Mutating a nanobody against a trigger factor domain protein

The target is a trigger factor ribosome-binding bacterial domain-containing protein: MIDISFEINGRRVDPHRMQDALEGAVLQSVKEKITSKIRNIRDQKTGLPPKIRVKGTSIRNLSFDIEGSEEVIKLVKEKLK

The starting nanobody, numbered sequentially along its chain, is: QVQLVESGGGLVQAGGSLRLSCAASGSHLSLLDMGWYRQAPGKQREVVATSSSDGITKYADSVKGRFTISRDNDKNTVDLQMNNLKPEDTADYYCRAFLKVNPDFTLDYWGQGTQVTVSS

This is the structural model for those sequences.
């Protein structure tokens, strides 16, 4: 279970509940693409999946904050390229 | 989900014309950039033309003045009008929908392609 959250302009957003349904669909597609790329990455020590915070000012200016061990972060960054 | 289906490919004589069409499905297509790419045998896939969601078009130098990309958001299509075709235009042509969310991550979708063969 990969924890992916979204923040737009500093506010937590739910892609399924956004007022702009088209932007919500884009964020849902981003979530699905991230999930497919990293679904099997786990911290070898704890067994926990990475946490990813997707944040930015718009759907065209998003950054990914990855939480986990240094090794997990490196693996996720390589997969998301 | 976005699905893309190309049509309009075929065999045409040099100097002729073809119109490729890409039918797209998906709820957020108007926010995506669209484009046509091609790949000739033994070569890398290359950009032919793009149409951004806000209406900016760009063309590869090799097709400028001969090809025109057009987008119809009401029909969810992106077309490529190809005029004055040359044998070097022979390739598989692919429709792409994409959104660059940051420099290192692009949300993208590809069609299966349509073959264009230009005979001399």
């Amino acid at each position: 279970m990969i924890d992916i959250s979204f923040e737009i302009n500093g506010r937590r957003v739910d892609p399924h509940r956004m007022q702009d349904a088209l932007e919500g669909a884009v964020l849902q597609s981003v979530k699905e693409k991230i999930t497919s790329k990293i679904r099997n990455i786990r911290d070898q020590k704890t067994g926990l999946p990475p946490k990813i915070r997707v944040k930015g000012t718009s759907i065209r200016n998003l950054s990914f904050d990855i939480e986990g061990s240094e090794e997990v972060i490196k693996l996720v960054k390589e997969k998301l390229k | 989900q976005v699905q893309l289906v190309e049509s309009g490919g075929g065999l045409v004589q040099a100097g002729g014309s073809l119109r490729l069409s890409c039918a797209a499905s998906g709820s957020h297509l108007s926010l995506l950039d669209m484009g046509w790419y091609r790949q000739a045998p033994g070569k890398q896939r290359e950009v032919v033309a793009t149409s951004s969601s806000d209406g900016i078009t760009k063309y590869a130098d090799s097709v400028k003045g001969r090809f025109t990309i057009s987008r119809d958001n009401d029909k969810n299509t992106v077309d490529l009008q190809m005029n004055n075709l040359k044998p070097e235009d022979t390739a598989d042509y692919y429709c792409r929908a994409f959104l660059k969310v940051n420099p290192d991550f692009t949300l993208d979708y590809w069609g299966q392609g349509t073959q264009v063969t230009v005979s001399s």

All the structures here are computer models, and every effect on binding is predicted from them rather than measured.

We begin with L107Y, in the nanobody's CDR3, which ranks far worse than the starting sequence. Leu107 rests against Ser29 and Lys33 on a target helix, and with tyrosine there, no reliable complex emerges. The ring may be too bulky for this spot. The starting design remains our parent sequence, the best so far.

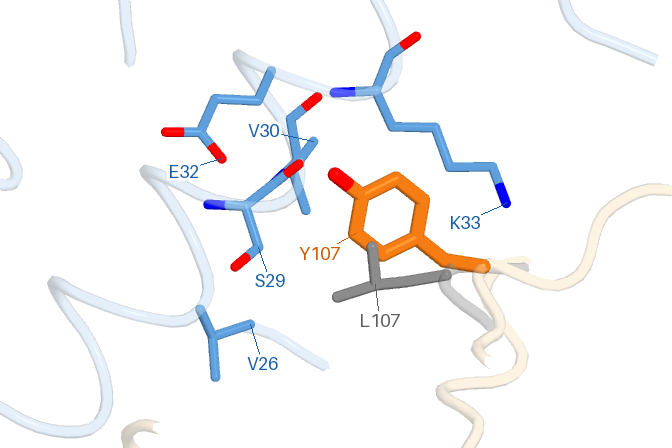
L107Y is overlaid on the parent's pose near target Ser29, Val30 and Lys33, with the old side chain gray, the new one orange and target residues blue. Only one of the repeated predictions is pictured each time, with dashes for its possible hydrogen bonds; the discussion ignores those that don't recur across predictions.

L107I, at the same position, is expected to reduce affinity sharply. Again the model cannot settle on a binding arrangement. Isoleucine matches leucine in size and is also hydrophobic, but it branches closer to the backbone, so the fit against target Ser29 and Lys33 probably depends on shape.

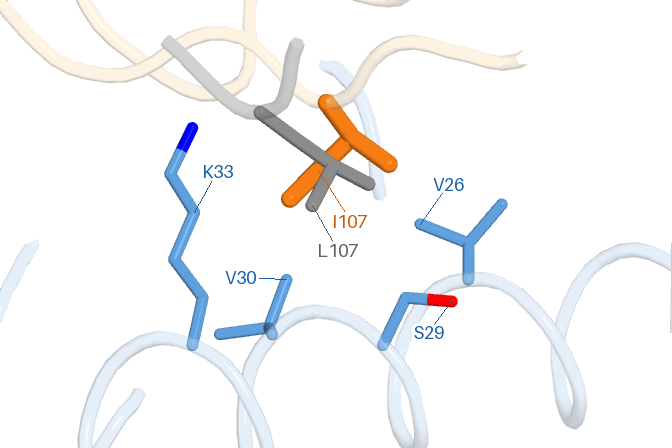
L107I is shown with target Val26, Ser29, Val30 and Lys33.

Moving to CDR2, S53Y ranks better. The nanobody's serine forms a hydrogen bond with Arg60, in a target loop, whereas the tyrosine lies against that residue. Aromatic rings often pair well with arginine's flat charged group, which may help in this background. Tyr53 enters the parent sequence.

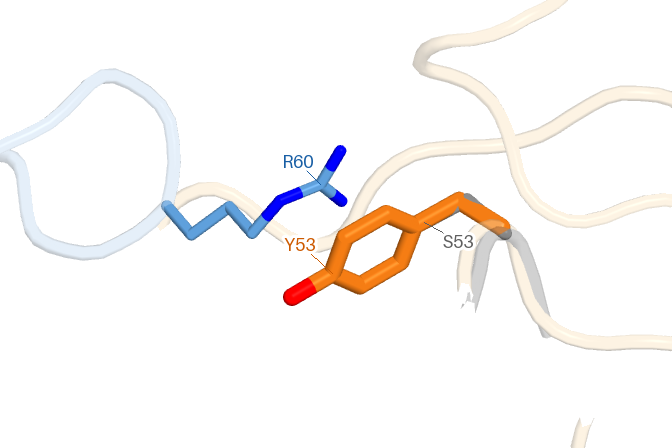
S53Y is shown beside target Arg60.

The next trial combines Y53K, N102D and L107M, and it ranks far worse. Lys53 brings a positive charge close to the target's positive Arg60, although nanobody Asp54 gains a salt bridge to that arginine. Asp102 hydrogen-bonds to the backbone of target Phe64, where the asparagine bonded to Leu62, and Met107 adds contact with target Val30. Meanwhile, nanobody His28 loses its hold on target Ala25, Val26 and Ser29. Repulsion and a loosened CDR1 are plausible costs, but we cannot separate the mutations.

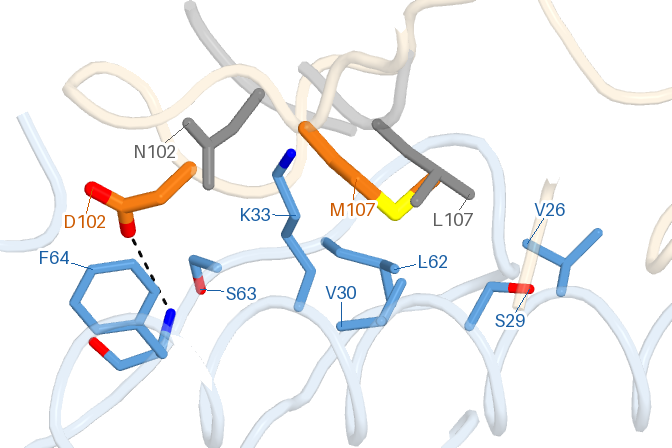
L107M and N102D appear with target Ser29, Val30, Lys33, Leu62, Ser63 and Phe64.

In CDR1, L31Y is expected to reduce affinity. Leu31 nestles among target Leu22, Glu23, Val26 and Ile59, and its backbone hydrogen-bonds to Arg60. Tyrosine keeps all of this and adds a hydrogen bond to target Asp20, so the contacts do not explain the loss. Notice that an extra hydrogen bond need not improve a design.

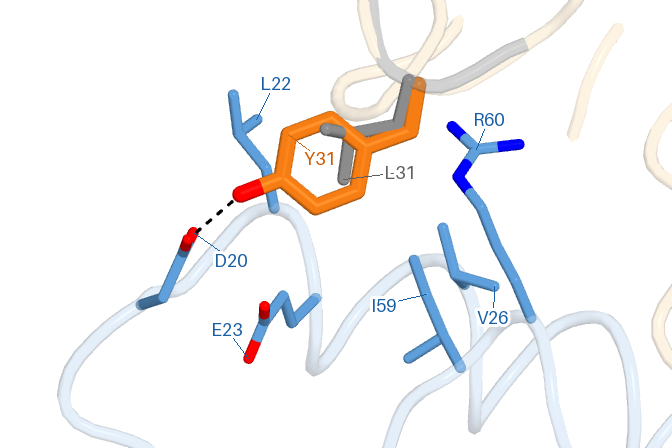
L31Y is shown among target Asp20, Leu22, Glu23, Val26, Ile59 and Arg60.

With F105V, in CDR3, the design ranks far worse. Phe105 reaches target Lys33, Ile34, Lys37, Phe64 and Leu80, a patch where hydrophobic side chains meet the long carbon stems of lysines. The valine variant cannot be placed with confidence, probably because so short a side chain cannot span that patch.

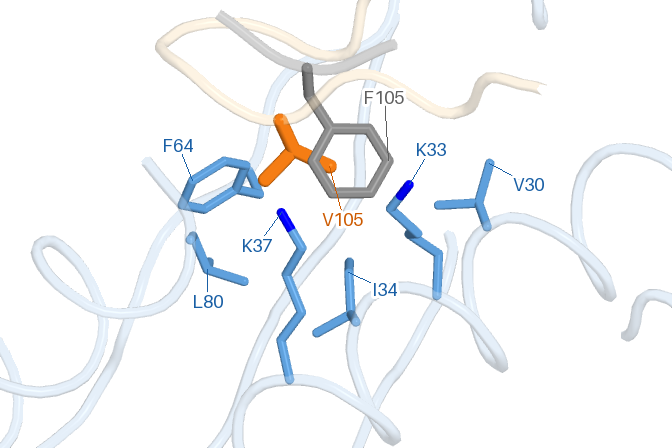
F105V is shown with target Lys33, Ile34, Lys37, Phe64 and Leu80.

Together, S30T, L31N and Y53I are expected to reduce affinity greatly. No dependable complex results. Nanobody Ser30 only grazes target Leu22, so we might suspect the polar asparagine at Leu31's largely hydrophobic site, or the loss of the ring beside target Arg60. This trial isolates neither.

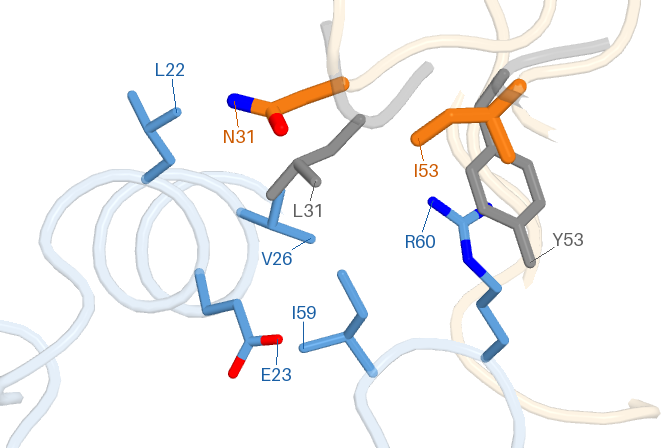
L31N and Y53I are overlaid on the parent's pose near target Leu22, Val26, Ile59 and Arg60.

H28T, in CDR1, ranks worse. His28 covers Leu22, Ala25 and Val26 on the target helix and hydrogen-bonds to Ser29. Threonine manages only a glancing contact with Leu22, and seems too short to cover this surface.

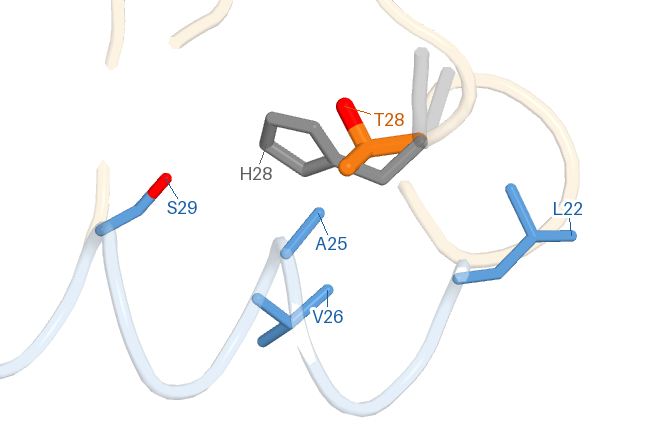
H28T is shown with target Leu22, Ala25, Val26 and Ser29.

H28F, at the same position, is expected to enhance affinity. Phenylalanine gives up the hydrogen bond to target Ser29 but stays against Leu22, Ala25 and Val26, while nanobody Leu107 picks up target Val30. Alongside the threonine result, this suggests that covering the nonpolar helix face with a ring matters more than the hydrogen bond. We carry Phe28 forward.

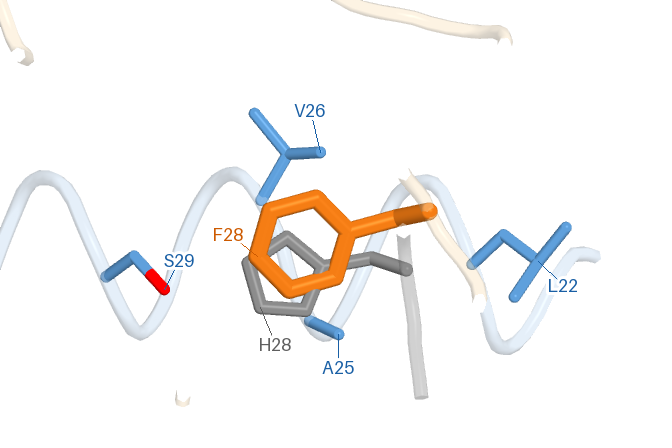
H28F is shown with target Leu22, Ala25, Val26 and Ser29.

Now take D54G, N102E and Y109F, which together rank better. Nanobody position 54 has no lasting contact before or after. Glu102 keeps the backbone-to-backbone hydrogen bonds with target Leu62 and Phe64, but lacks the asparagine's side-chain bond to Leu62. Phe109, without a hydroxyl, loses the hydrogen bond to target Ser29. Elsewhere, nanobody Leu32 comes to rest on target Val26. That new hydrophobic contact may help, though no single mutation can take the credit. All three join the parent sequence.

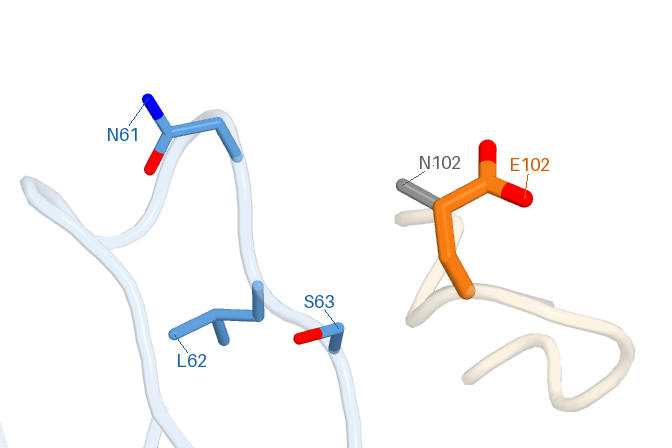
N102E is shown with target Asn61, Leu62 and Ser63.

The trial of L32V, V101L and F109H ranks far worse, and gives no trustworthy structure of the complex. In the parent, Leu32 touches target Val26, Val101 lies along target Leu62, Ser63 and Phe64, and Phe109 only brushes Ser29. Shortening one hydrophobic side chain while lengthening another may spoil the fit, but the cause is unresolved.

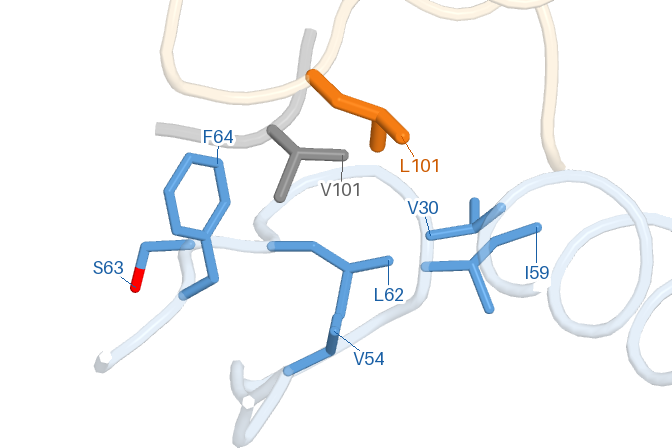
V101L is shown with target Val30, Val54, Ile59, Leu62, Ser63 and Phe64.

M34R, in CDR1, is expected to enhance affinity. Neither methionine nor arginine makes steady contact with the target, so the interface offers no explanation. Arg34 is kept in the parent sequence.

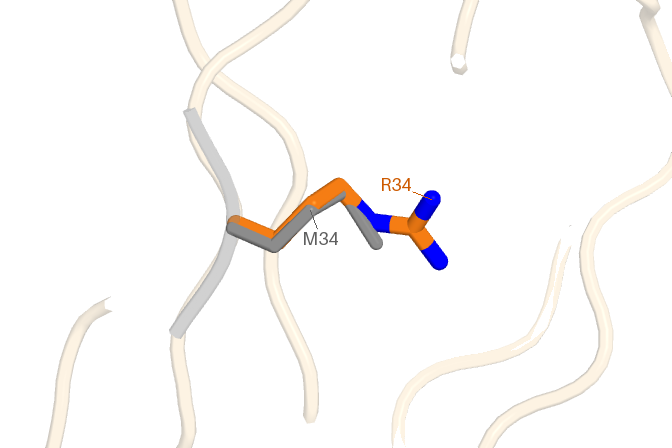
M34R is shown with no target residue near enough to draw.

Combining F28I, L31W and L32D gives a design that ranks far worse. All three original CDR1 residues contact target Val26, and the variant has no convincing placement. Removing a ring, adding bulk and putting a charge beside a hydrophobic surface could each contribute.

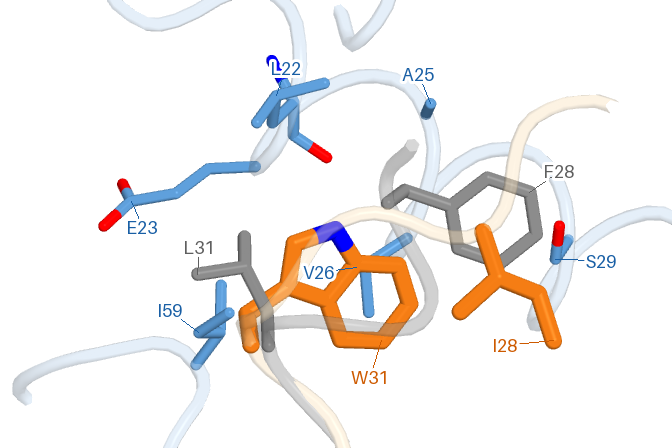
L31W and F28I are overlaid on the parent's pose near target Leu22, Ala25, Val26 and Ile59.

Y53S restores the original serine, and it ranks about the same. The hydrogen bond to target Arg60 returns in place of the ring contact, while the backbone of nanobody Leu31 loses its own bond to that arginine. Tyrosine's earlier advantage therefore seems to depend on the surrounding sequence. The parent keeps Tyr53.

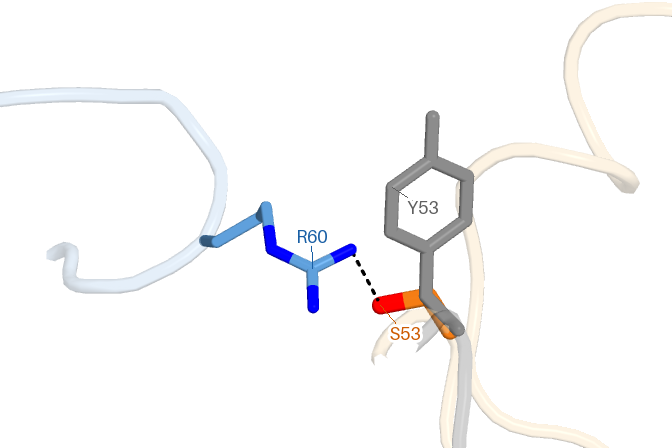
Y53S is shown beside target Arg60.

Y53L, L99K and F105S, made together, are expected to reduce affinity substantially. The model finds no clear way to seat this variant. Ser105 removes the large ring, echoing F105V, and Lys99 puts a positive charge where leucine skims target Val26, Ile59, Arg60 and Leu62. Either could hurt, and we cannot exclude a cost from Leu53.

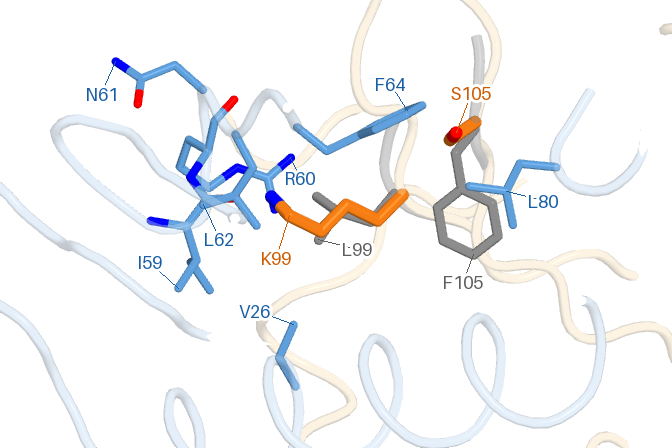
F105S and L99K are overlaid on the parent's pose near target Ile59, Arg60, Leu62, Phe64 and Leu80.

Back in CDR3, L107R ranks far worse. Leu107 now sits against target Ser29, Val30 and Lys33, and arginine leaves the binding arrangement uncertain. Repulsion from Lys33 is possible, but since tyrosine and isoleucine also fare badly, a need for leucine's shape is the broader inference.

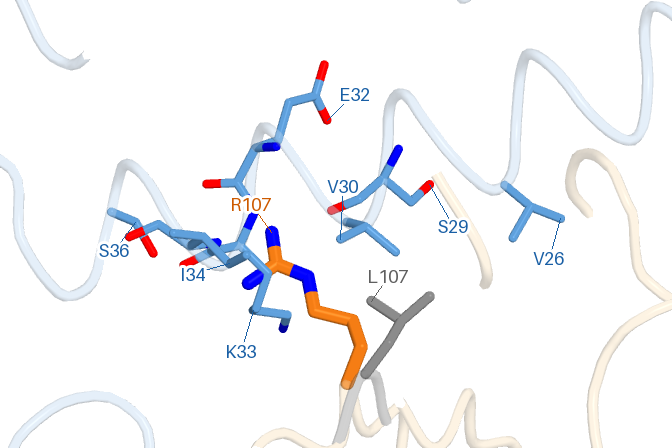
L107R is overlaid on the parent's pose near target Ser29, Val30, Glu32 and Lys33.

The mutation P103W is expected to reduce affinity. Pro103 touches target Phe64, and tryptophan extends that reach to Ile66, Lys77 and Leu80. However, nanobody Glu102 loses its backbone pairing with target Leu62 and Phe64, although its side chain gains a bond to the Phe64 backbone. Nanobody Val101 also slips off target Ser63. Proline may hold CDR3 in the shape that this pairing needs, which could outweigh a wider contact surface.

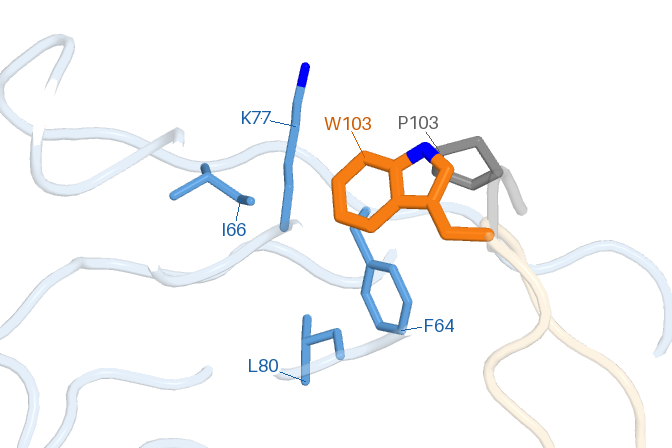
P103W is shown with target Phe64, Ile66, Lys77 and Leu80.

With D104S, F105A and L107R, the design ranks far worse, and no credible complex is predicted. The mutations replace the aspartate that touches target Lys81 and both hydrophobic side chains around target Lys33. L107R alone already ranks far worse, so we learn little about the other two.

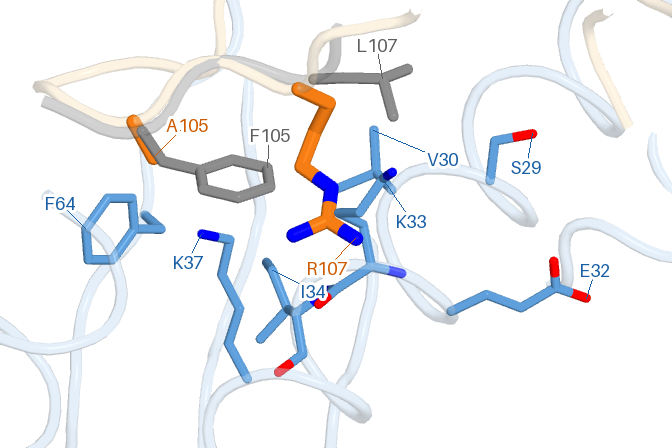
F105A and L107R are overlaid on the parent's pose near target Val30, Lys33, Ile34, Lys37 and Phe64.

The best design overall carries H28F, M34R, S53Y, D54G, N102E and Y109F. It ranks far better than the start, and its interface is predicted with confidence. Its sequence is: QVQLVESGGGLVQAGGSLRLSCAASGSFLSLLDRGWYRQAPGKQREVVATSSYGGITKYADSVKGRFTISRDNDKNTVDLQMNNLKPEDTADYYCRAFLKVEPDFTLDFWGQGTQVTVSS

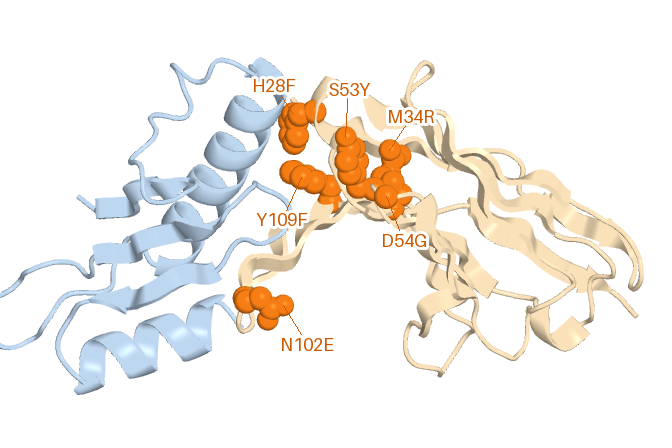
The final complex shows the target in pale blue and the nanobody in pale orange, with side chains that differ from the start as orange spheres.

So what does this target want from a binder? The predictions favor hydrophobic cover for its helix around Leu22 and Val26, supplied by an aromatic ring at nanobody position 28 and leucines at 31 and 32. Further along, they favor the nanobody's Leu107 against target Val30 and Lys33, and its large Phe105 ring among target Ile34, Phe64 and Leu80. Along target Leu62 to Phe64, they favor backbone pairing through nanobody position 102, flanked by a compact Val101 and a rigid Pro103. Target Arg60 takes a salt bridge from nanobody Asp33, with either tyrosine or serine serving at position 53 in the final background.

The predictions argue against small side chains at nanobody positions 28 and 105, bulky rings at 31 and 103, and the replacements tried for Leu107. Positive charge near target Arg60 also looks unfavorable, though it appears only in combined mutations. Overall, they favor side chains that fit the surface and preserve the backbone pairing over those that simply add contacts.